# Substitutions in a minibinder against 3-keto-disaccharide hydrolase

The target is 3-keto-disaccharide hydrolase from Pseudomonadota.

Target sequence: MNIVRWSAAAAAITALTLTGCASHGPNAGFTPLLGSAQGLGAFERVAEANWTLVDGVLAADQGGKVPAYLVTRESYQDFVIRAEVWVSDDANSGIFFRCAEPKNINDKTCYEANLFDQRPDPSYGTGAIVNIAKVNPMPKAGGRWNTLEITAKGPQLTFVLNGQKTADVQDRQLSKGPVALQWGRGTVKFRKVEIKAL

Starting binder sequence: MVKYTEEEKEEYKKAAKEFLKKKGLEDLIESIEATLDKSFDAGYKLEYILESLNPNISDFIKKGKSLSDFEDFLDALEKAAKR

The two are predicted to dock like this:
């Protein structure tokens, strides 16, 4: 039993290297965040939306007057998030990360990678990190599946939307916390949401 | 872009102030009125005025209020906008 622990590393290392054919590709270390149909259990709900998870697609198209969130129970410090997100033209959605207050989600308590084509100030709309990194011109996300990749590595924050790096900035205000998926308006769908700790 | 009369701005501010006083949140009046003024200057529609106040959810929670209390606040502003 104790031979398998770190104190017996010399002998155990040899055995582990013989079985270590897994997880060396570009997707190595990614963990899915969307679980079974009952498996919104990785998340706490903040506010109300009609979230459903069917065939790996998380969707909402109705909620209250305030934005609704699914907030991970786990916290993350440095990571890569990958997701595919479908939004209607009028949607307000996004991925929030390093949320300092898990029950109080907003663009001051979290970093917000935004999907909001109709934002009145488009410089913080789709592709921005709200209040942190502007976009100009703002790309459009509406009416299609979009690929999102968000990297947080120390103070380095990067947002890649549909293969285009829309934000690449340094910021030190937040260092760790959960990830949150937003319904703010319109129709929002998430699939293939996964995270890799760095 | 919406152009707001001084009367319309005052109806929003009056509704906000009355609600905040009733809930013991008087110390938020100045900051909320400043946010409203920025929204008026930017010409935001009602729905975007209401969304601009979402950061104040944090202030309500820190003061022991609920998300439902904040939703009631937005309802009060919405009613004032329709007068």
């Amino acid at each position: 039993m104790n031979i398998v622990r770190w104190s017996a590393a010399a002998a155990a290392i040899t055995a582990l290297t013989l079985t270590g054919c897994a997880s060396h590709g570009p997707n190595a270390g990614f963990t899915p965040l969307l679980g079974s149909a009952q498996g919104l259990g990785a998340f706490e709900r903040v506010a109300e939306a009609n979230w459903t998870l069917v065939d790996g697609v998380l969707a909402a198209d109705q909620g209250g007057k305030v934005p609704a969130y699914l907030v991970t129970r786990e916290s993350y410090q440095d990571f890569v998030i990958r997701a595919e997100v479908w939004v209607s033209d009028d949607a307000n959605s996004g991925i929030f990360f390093r949320c300092a207050e898990p029950k109080n989600i907003n663009d001051k308590t979290c970093y917000e990678a935004n999907l909001f084509d109709q934002r009145p100030d488009p410089s913080y709309g789709t592709g921005a990190i709200v209040n942190i990194a502007k976009v100009n011109p703002m790309p459009k996300a509406g009416g299609r599946w979009n690929t999102l990749e968000i990297t947080a590595k120390g103070p380095q924050l990067t947002f890649v939307l549909n293969g285009q790096k829309t934000a690449d900035v340094q910021d030190r205000q937040l260092s760790k916390g959960p990830v949150a998926l937003q319904w703010g308006r319109g129709t929002v769908k998430f699939r293939k949401v996964e995270i890799k700790a760095l | 872009m919406v152009k707001y009369t001084e009367e319309e701005k005052e109806e929003y501010k009056k509704a906000a102030k009355e609600f905040l006083k009733k809930k013991g949140l008087e110390d938020l009046i100045e900051s909320i009125e400043a946010t409203l003024d920025k929204s008026f200057d930017a010409g935001y529609k009602l729905e975007y005025i209401l969304e601009s106040l979402n950061p104040n959810i944090s202030d309500f929670i820190k003061k022991g209020k609920s998300l439902s209390d904040f939703e009631d606040f937005l309802d009060a502003l919405e009613k004032a906008a329709k007068r």

All structures and outcomes here are computed predictions, with no affinity measurements behind them.

## Y44W+E51V+E78I

Binder Tyr44 rests on target Pro120, Glu51 grazes target Asn92 and Phe116, and Glu78 forms a salt bridge with target Lys65. How do three more hydrophobic side chains fare?

Prediction: This design ranks lower than the start and has no reliable placement on the target. Losing the charge pair with Lys65 may contribute.

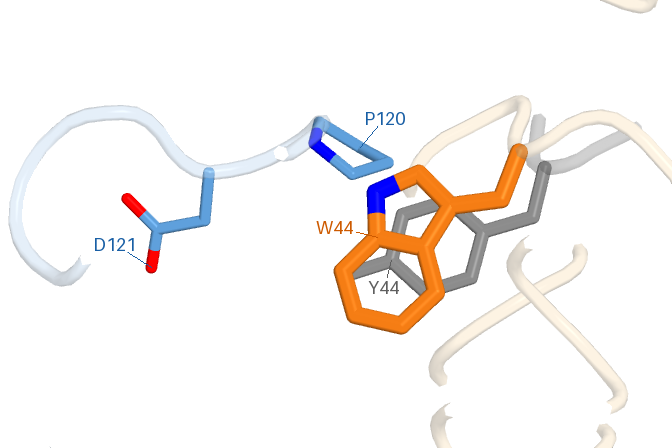
Y44W beside target Pro120 and Asp121, with the old side chain gray, the new one orange and target residues blue. Each close-up shows one of several predicted models, with close polar atoms joined by dashes; the text follows the consensus of the predictions, so the two can differ.

## S58Y+D75M

Binder Ser58, in helix 3, hydrogen-bonds to target Asn104, while Asp75, in helix 4, pairs with target Lys65. What happens when both grow larger?

Prediction: The ranking is far lower, and the binding geometry is uncertain. Tyrosine may crowd a site that suits serine, and methionine cannot form a salt bridge.

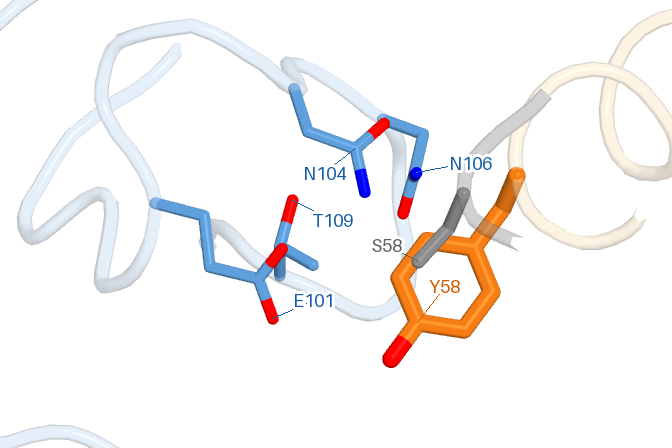
S58Y near target Glu101, Asn104, Asn106 and Thr109.

## Y48R+E51V+L74F

Binder Tyr48 lies against target Phe116 and Pro120 and hydrogen-bonds to the Gln118 backbone. Binder Glu51 skims target Asn92 and Phe116, and Leu74 meets target Lys65. What follows from replacing all three?

Prediction: The design ranks far lower, without a dependable docking arrangement. Removing the ring from a nonpolar patch is one plausible cause.

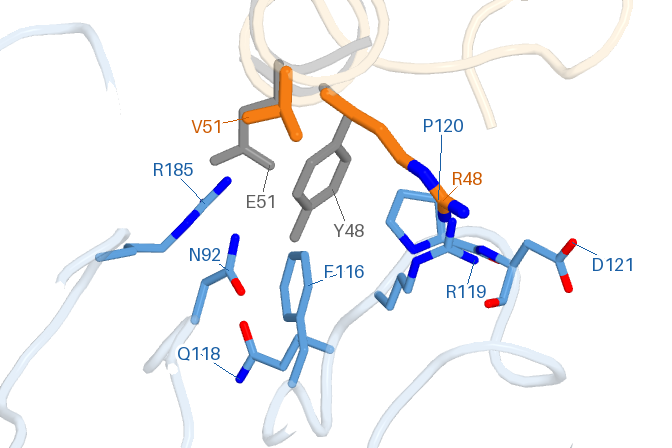
Y48R+E51V overlaid on the earlier pose, near target Asn92, Phe116, Gln118, Pro120 and Arg185.

## Y44H+E78Q

The binder's loop residue Tyr44 touches target Pro120, and its Glu78 pairs with target Lys65. How do a smaller ring and a neutral amide compare?

Prediction: They rank lower, and the new contacts are unresolved. Glutamine keeps glutamate's shape without its charge, which may matter, although histidine could also cover the proline less well.

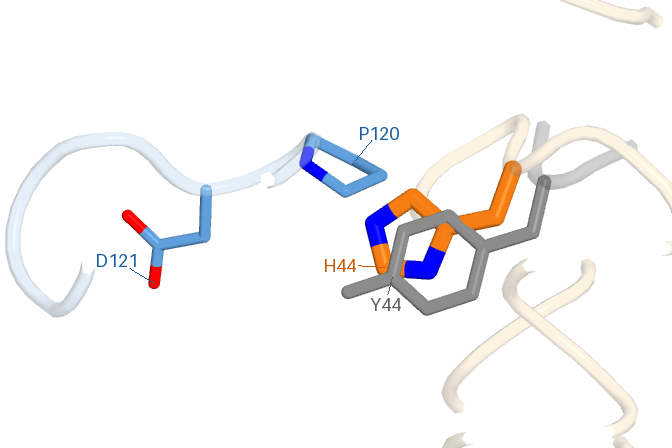
Y44H beside target Pro120 and Asp121.

## E47P+N54Y

In binder helix 3, Glu47 forms a salt bridge with target Arg185, and Asn54 sits against target Pro67. What do proline and tyrosine do here?

Prediction: A lower rank results, with no trustworthy model of the complex. Proline removes both the charge and a backbone hydrogen-bond donor, so it may disturb the helix as well as the interface.

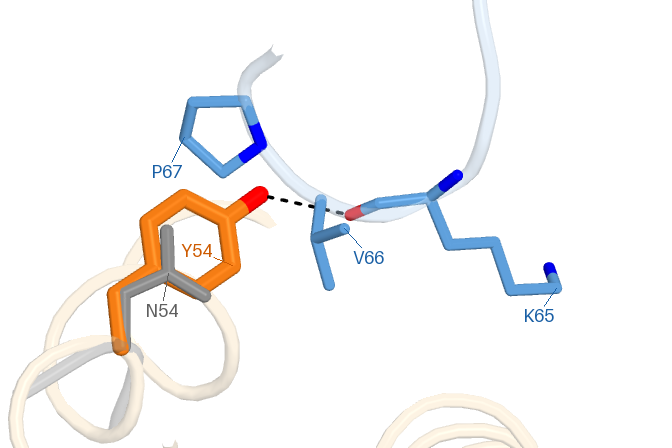
N54Y near target Lys65, Val66 and Pro67.

## N54V+D75Y

Binder Asn54 contacts target Pro67, while Asp75 lies against target Lys65 and pairs with its charge. Where does a design with valine and tyrosine rank?

Prediction: It ranks lower, so the start remains the best design so far. Its placement is unclear, but the missing acid and valine's modest helix propensity are possible costs.

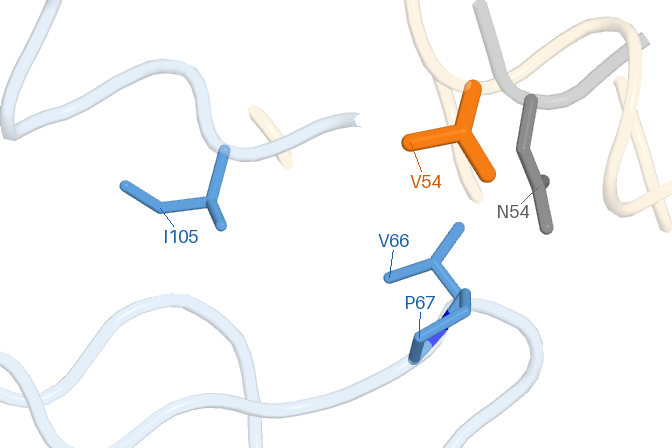
N54V near target Val66, Pro67 and Ile105.

## Y48F+N54H+A81G

Binder Tyr48 touches target Phe116 and Pro120 and bonds to the Gln118 backbone. Binder Asn54 meets target Pro67, while Ala81, in helix 4, has no lasting target contact. What is the effect of changing these three?

Prediction: This design ranks higher and becomes the best design so far, with all three substitutions carried forward. Binder Phe48 loses the hydrogen bond but keeps the packing and adds target Arg185. Binder His54 retains target Pro67 and gains a hydrogen bond to the Lys65 backbone.

A ring seems to suit the nonpolar patch without needing a hydroxyl, and histidine can both pack and hydrogen-bond. Neither effect is isolated, and contacts reveal no role for binder Gly81.

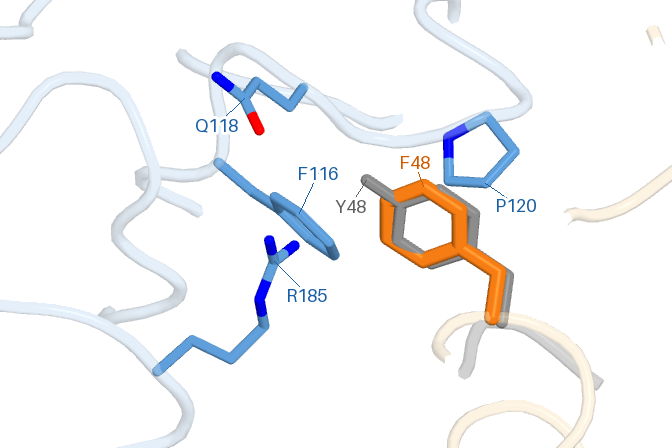
Y48F among target Phe116, Gln118, Pro120 and Arg185.

## E47I+I61Y+K62R

Along binder helix 3, Glu47 leans on target Arg185 in a salt bridge, Ile61 has no consistent target partner, and Lys62 brushes target Asn104. How does this combination fare?

Prediction: It ranks far lower than the best design so far and cannot be placed reliably. Isoleucine cannot balance the target arginine's charge, a likely cost, though the other substitutions may contribute.

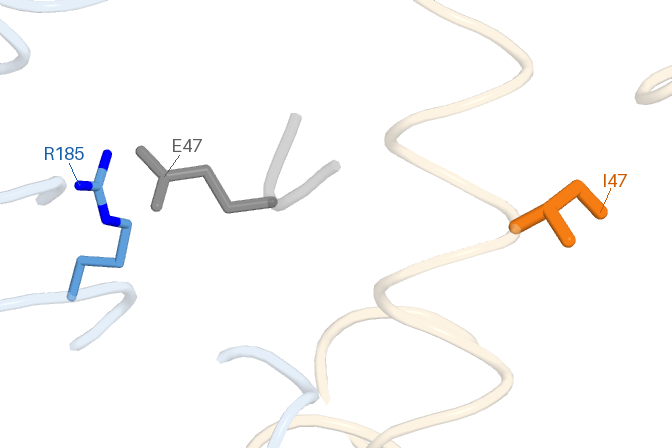
E47I overlaid on the earlier pose, beside target Arg185.

## I57E+S58M+E78S

Binder Ile57 rests against target Val66, Ser58 hydrogen-bonds to target Asn104 and Asn106, and Glu78 pairs with target Lys65. What if each changes chemical character?

Prediction: The result ranks far lower, with no settled binding mode. All three could be mismatches: an acid faces valine, methionine lacks serine's hydroxyl, and serine offers lysine no charge.

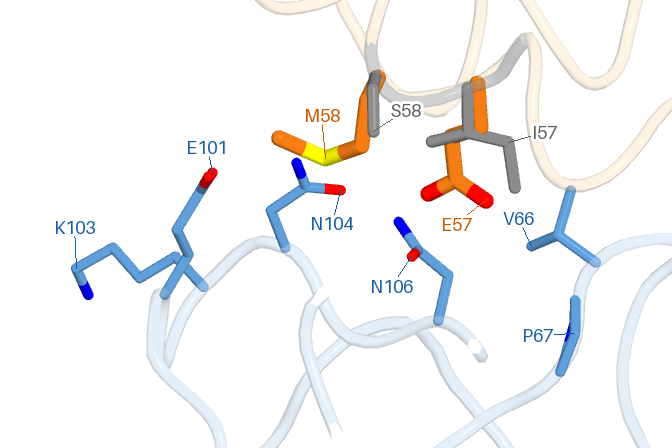
I57E+S58M overlaid on the earlier pose, near target Val66, Pro67, Asn104 and Asn106.

## F48I+L74K+E78L

Binder Phe48 contacts target Phe116, Pro120 and Arg185. Binder Leu74 and Glu78 engage target Lys65 through packing and charge, respectively. How do these replacements rank?

Prediction: Far lower, and the interface cannot be modelled with confidence. Adding a lysine while removing an acid probably makes helix 4 less welcoming to target Lys65, and losing the ring may add to the cost.

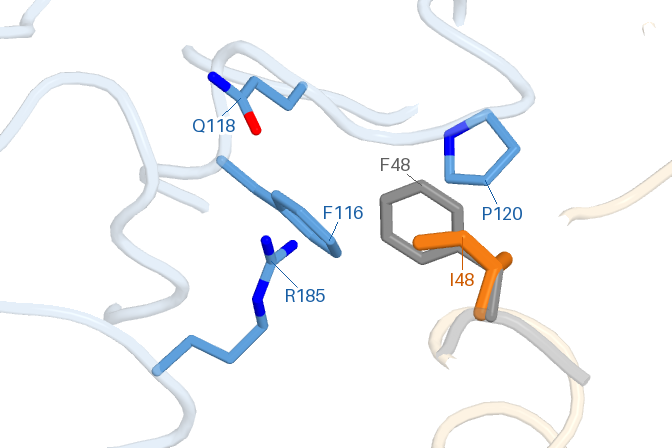
F48I overlaid on the earlier pose, among target Phe116, Gln118, Pro120 and Arg185.

## F48A+F70I

Binder Phe48 lies across target Phe116, Pro120 and Arg185, while Phe70, in helix 4, touches target Val66. What happens without either ring?

Prediction: The design ranks lower. Binder Ala48 only grazes target Pro120. Binder Ile70 still meets target Val66, but binder Ile57 no longer does. Binder Glu71 gains contacts with target Gly64 and Lys65 and a hydrogen bond to the Val66 backbone, apparently too little to offset the lost packing.

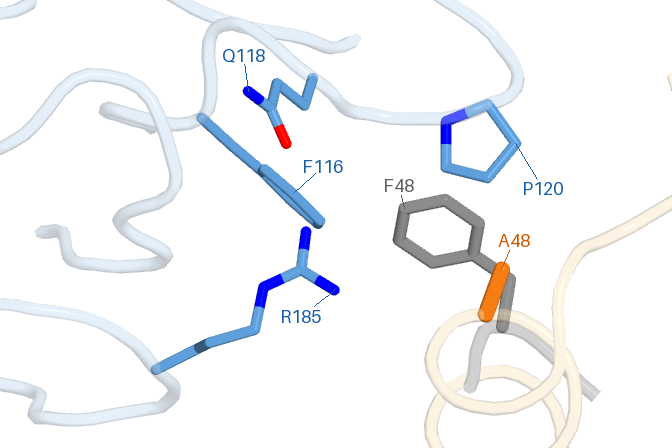
F48A among target Phe116, Gln118, Pro120 and Arg185.

## E47I+L67V

Binder Glu47 pairs with target Arg185, and Leu67, in helix 4, touches target Ala47. How do two beta-branched residues perform in their place?

Prediction: They rank far lower, leaving the binder's position uncertain. Every design that replaces binder Glu47 loses ground, which suggests its salt bridge matters, although the shorter valine might also fall short of target Ala47.

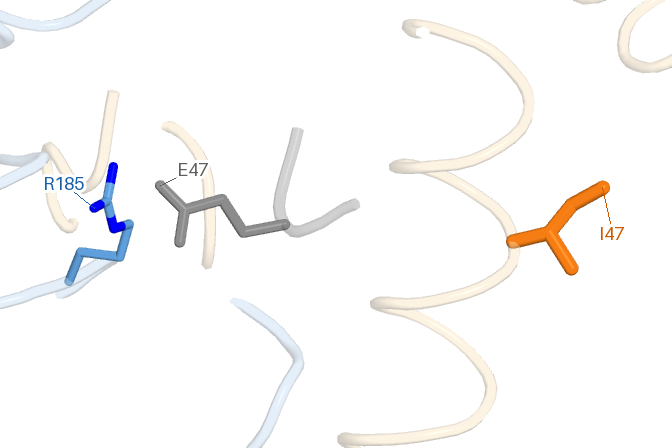
E47I superimposed on the earlier pose, next to target Arg185.

## K62R+F70M

Binder Lys62 makes only glancing contact with target Asn104, and Phe70 sits on target Val66. What comes of a different basic group and a flexible nonpolar chain?

Prediction: This pair ranks far higher and is carried forward in the best design so far. Binder Arg62 forms a salt bridge with target Glu101, and Met70 keeps the contact with target Val66. Binder Ile61 now reaches target Asn104, and Glu71 meets target Gly64 and Lys65.

Arginine's reach may enable the new charge pair, while replacing the ring may let helix 4 settle closer. Neither earns sole credit, and K62R does not rescue the earlier design containing E47I+I61Y.

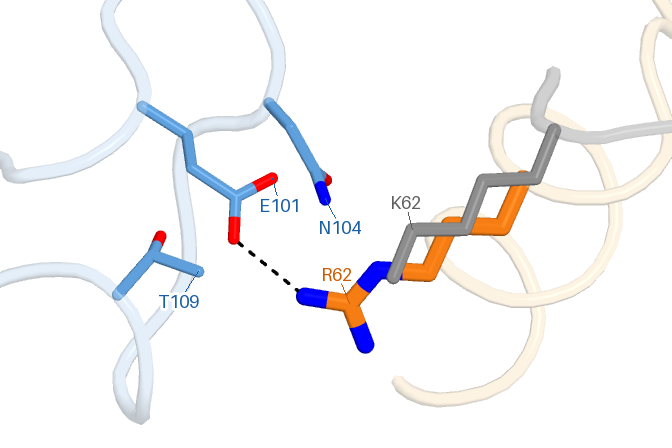
K62R near target Glu101, Asn104 and Thr109.

## A34K+L46G

Neither Ala34, in binder helix 2, nor Leu46, in helix 3, touches the target consistently. Does changing them matter?

Prediction: The design ranks lower and is set aside. Neither new residue makes steady target contact. Binder Ser58 gains a hydrogen bond to target Asn106, while Ile57 loses target Val66. These shifts do not clearly explain the result, but glycine may destabilize helix 3.

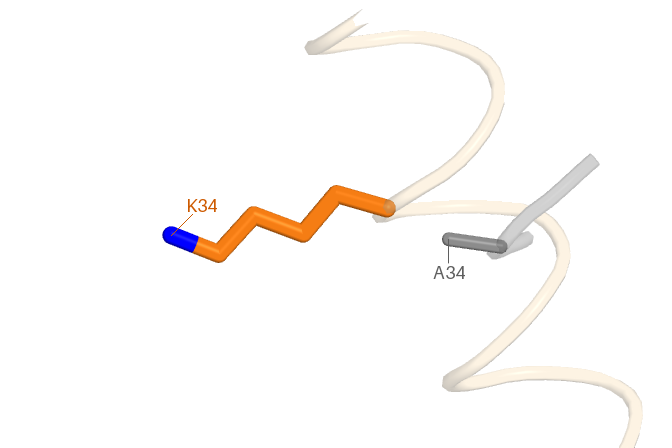
A34K, with no target residue close enough to be drawn.

## M70I+L74D

Binder Met70 lies against target Val66, and Leu74 against target Lys65. What do a branched side chain and an acid bring?

Prediction: The rank is far lower, with no dependable bound arrangement. Aspartate's charge complements lysine, but this position may instead need nonpolar contact with the lysine's carbon chain. Isoleucine may share the blame.

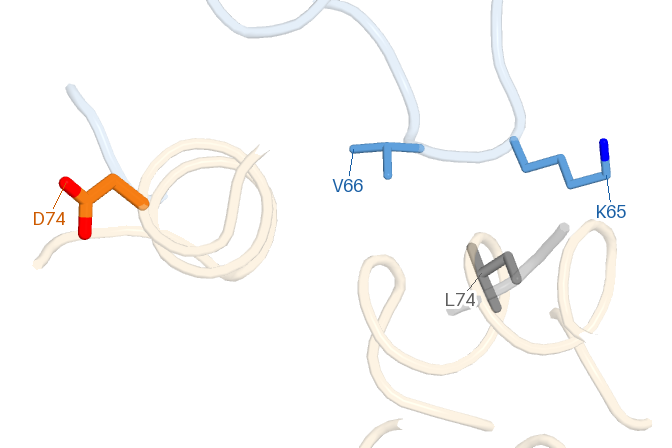
L74D overlaid on the earlier pose, near target Lys65 and Val66.

## Y48F+N54H+K62R+F70M+A81G

The best design overall carries these five substitutions. It ranks far higher than the start, and its interface is predicted with confidence.

Final binder sequence: MVKYTEEEKEEYKKAAKEFLKKKGLEDLIESIEATLDKSFDAGYKLEFILESLHPNISDFIRKGKSLSDMEDFLDALEKAGKR

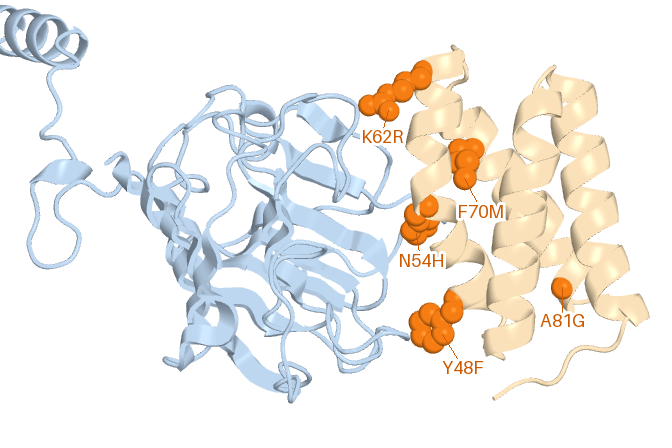
The whole final complex, with the target pale blue, the binder pale orange and side chains that differ from the start as orange spheres.

## What this target wants from a binder

The predictions favor surrounding the target's Gly64–Pro67 loop with binder helices 3 and 4. Nonpolar binder Ile57 and Met70 cover target Val66, while Leu67 meets target Ala47. Target Lys65 receives packing from binder Leu50 and Leu74, opposite charges from Asp75 and Glu78, and hydrogen bonds to its backbone from His54 and Glu71.

Beyond that loop, they favor aromatic rings at binder positions 44 and 48 against target Pro120, with the latter also covering Phe116. Acids at binder positions 47 and 51 pair with target Arg185. A small hydrogen-bonding residue at 58 suits target Asn104, and arginine at 62 reaches target Glu101.

The predictions disfavor removing those acids or the ring at 48, charging positions 57 or 74, enlarging Ser58, and putting proline or glycine into helix 3. Because substitutions always come in groups here, each single-position preference remains an inference.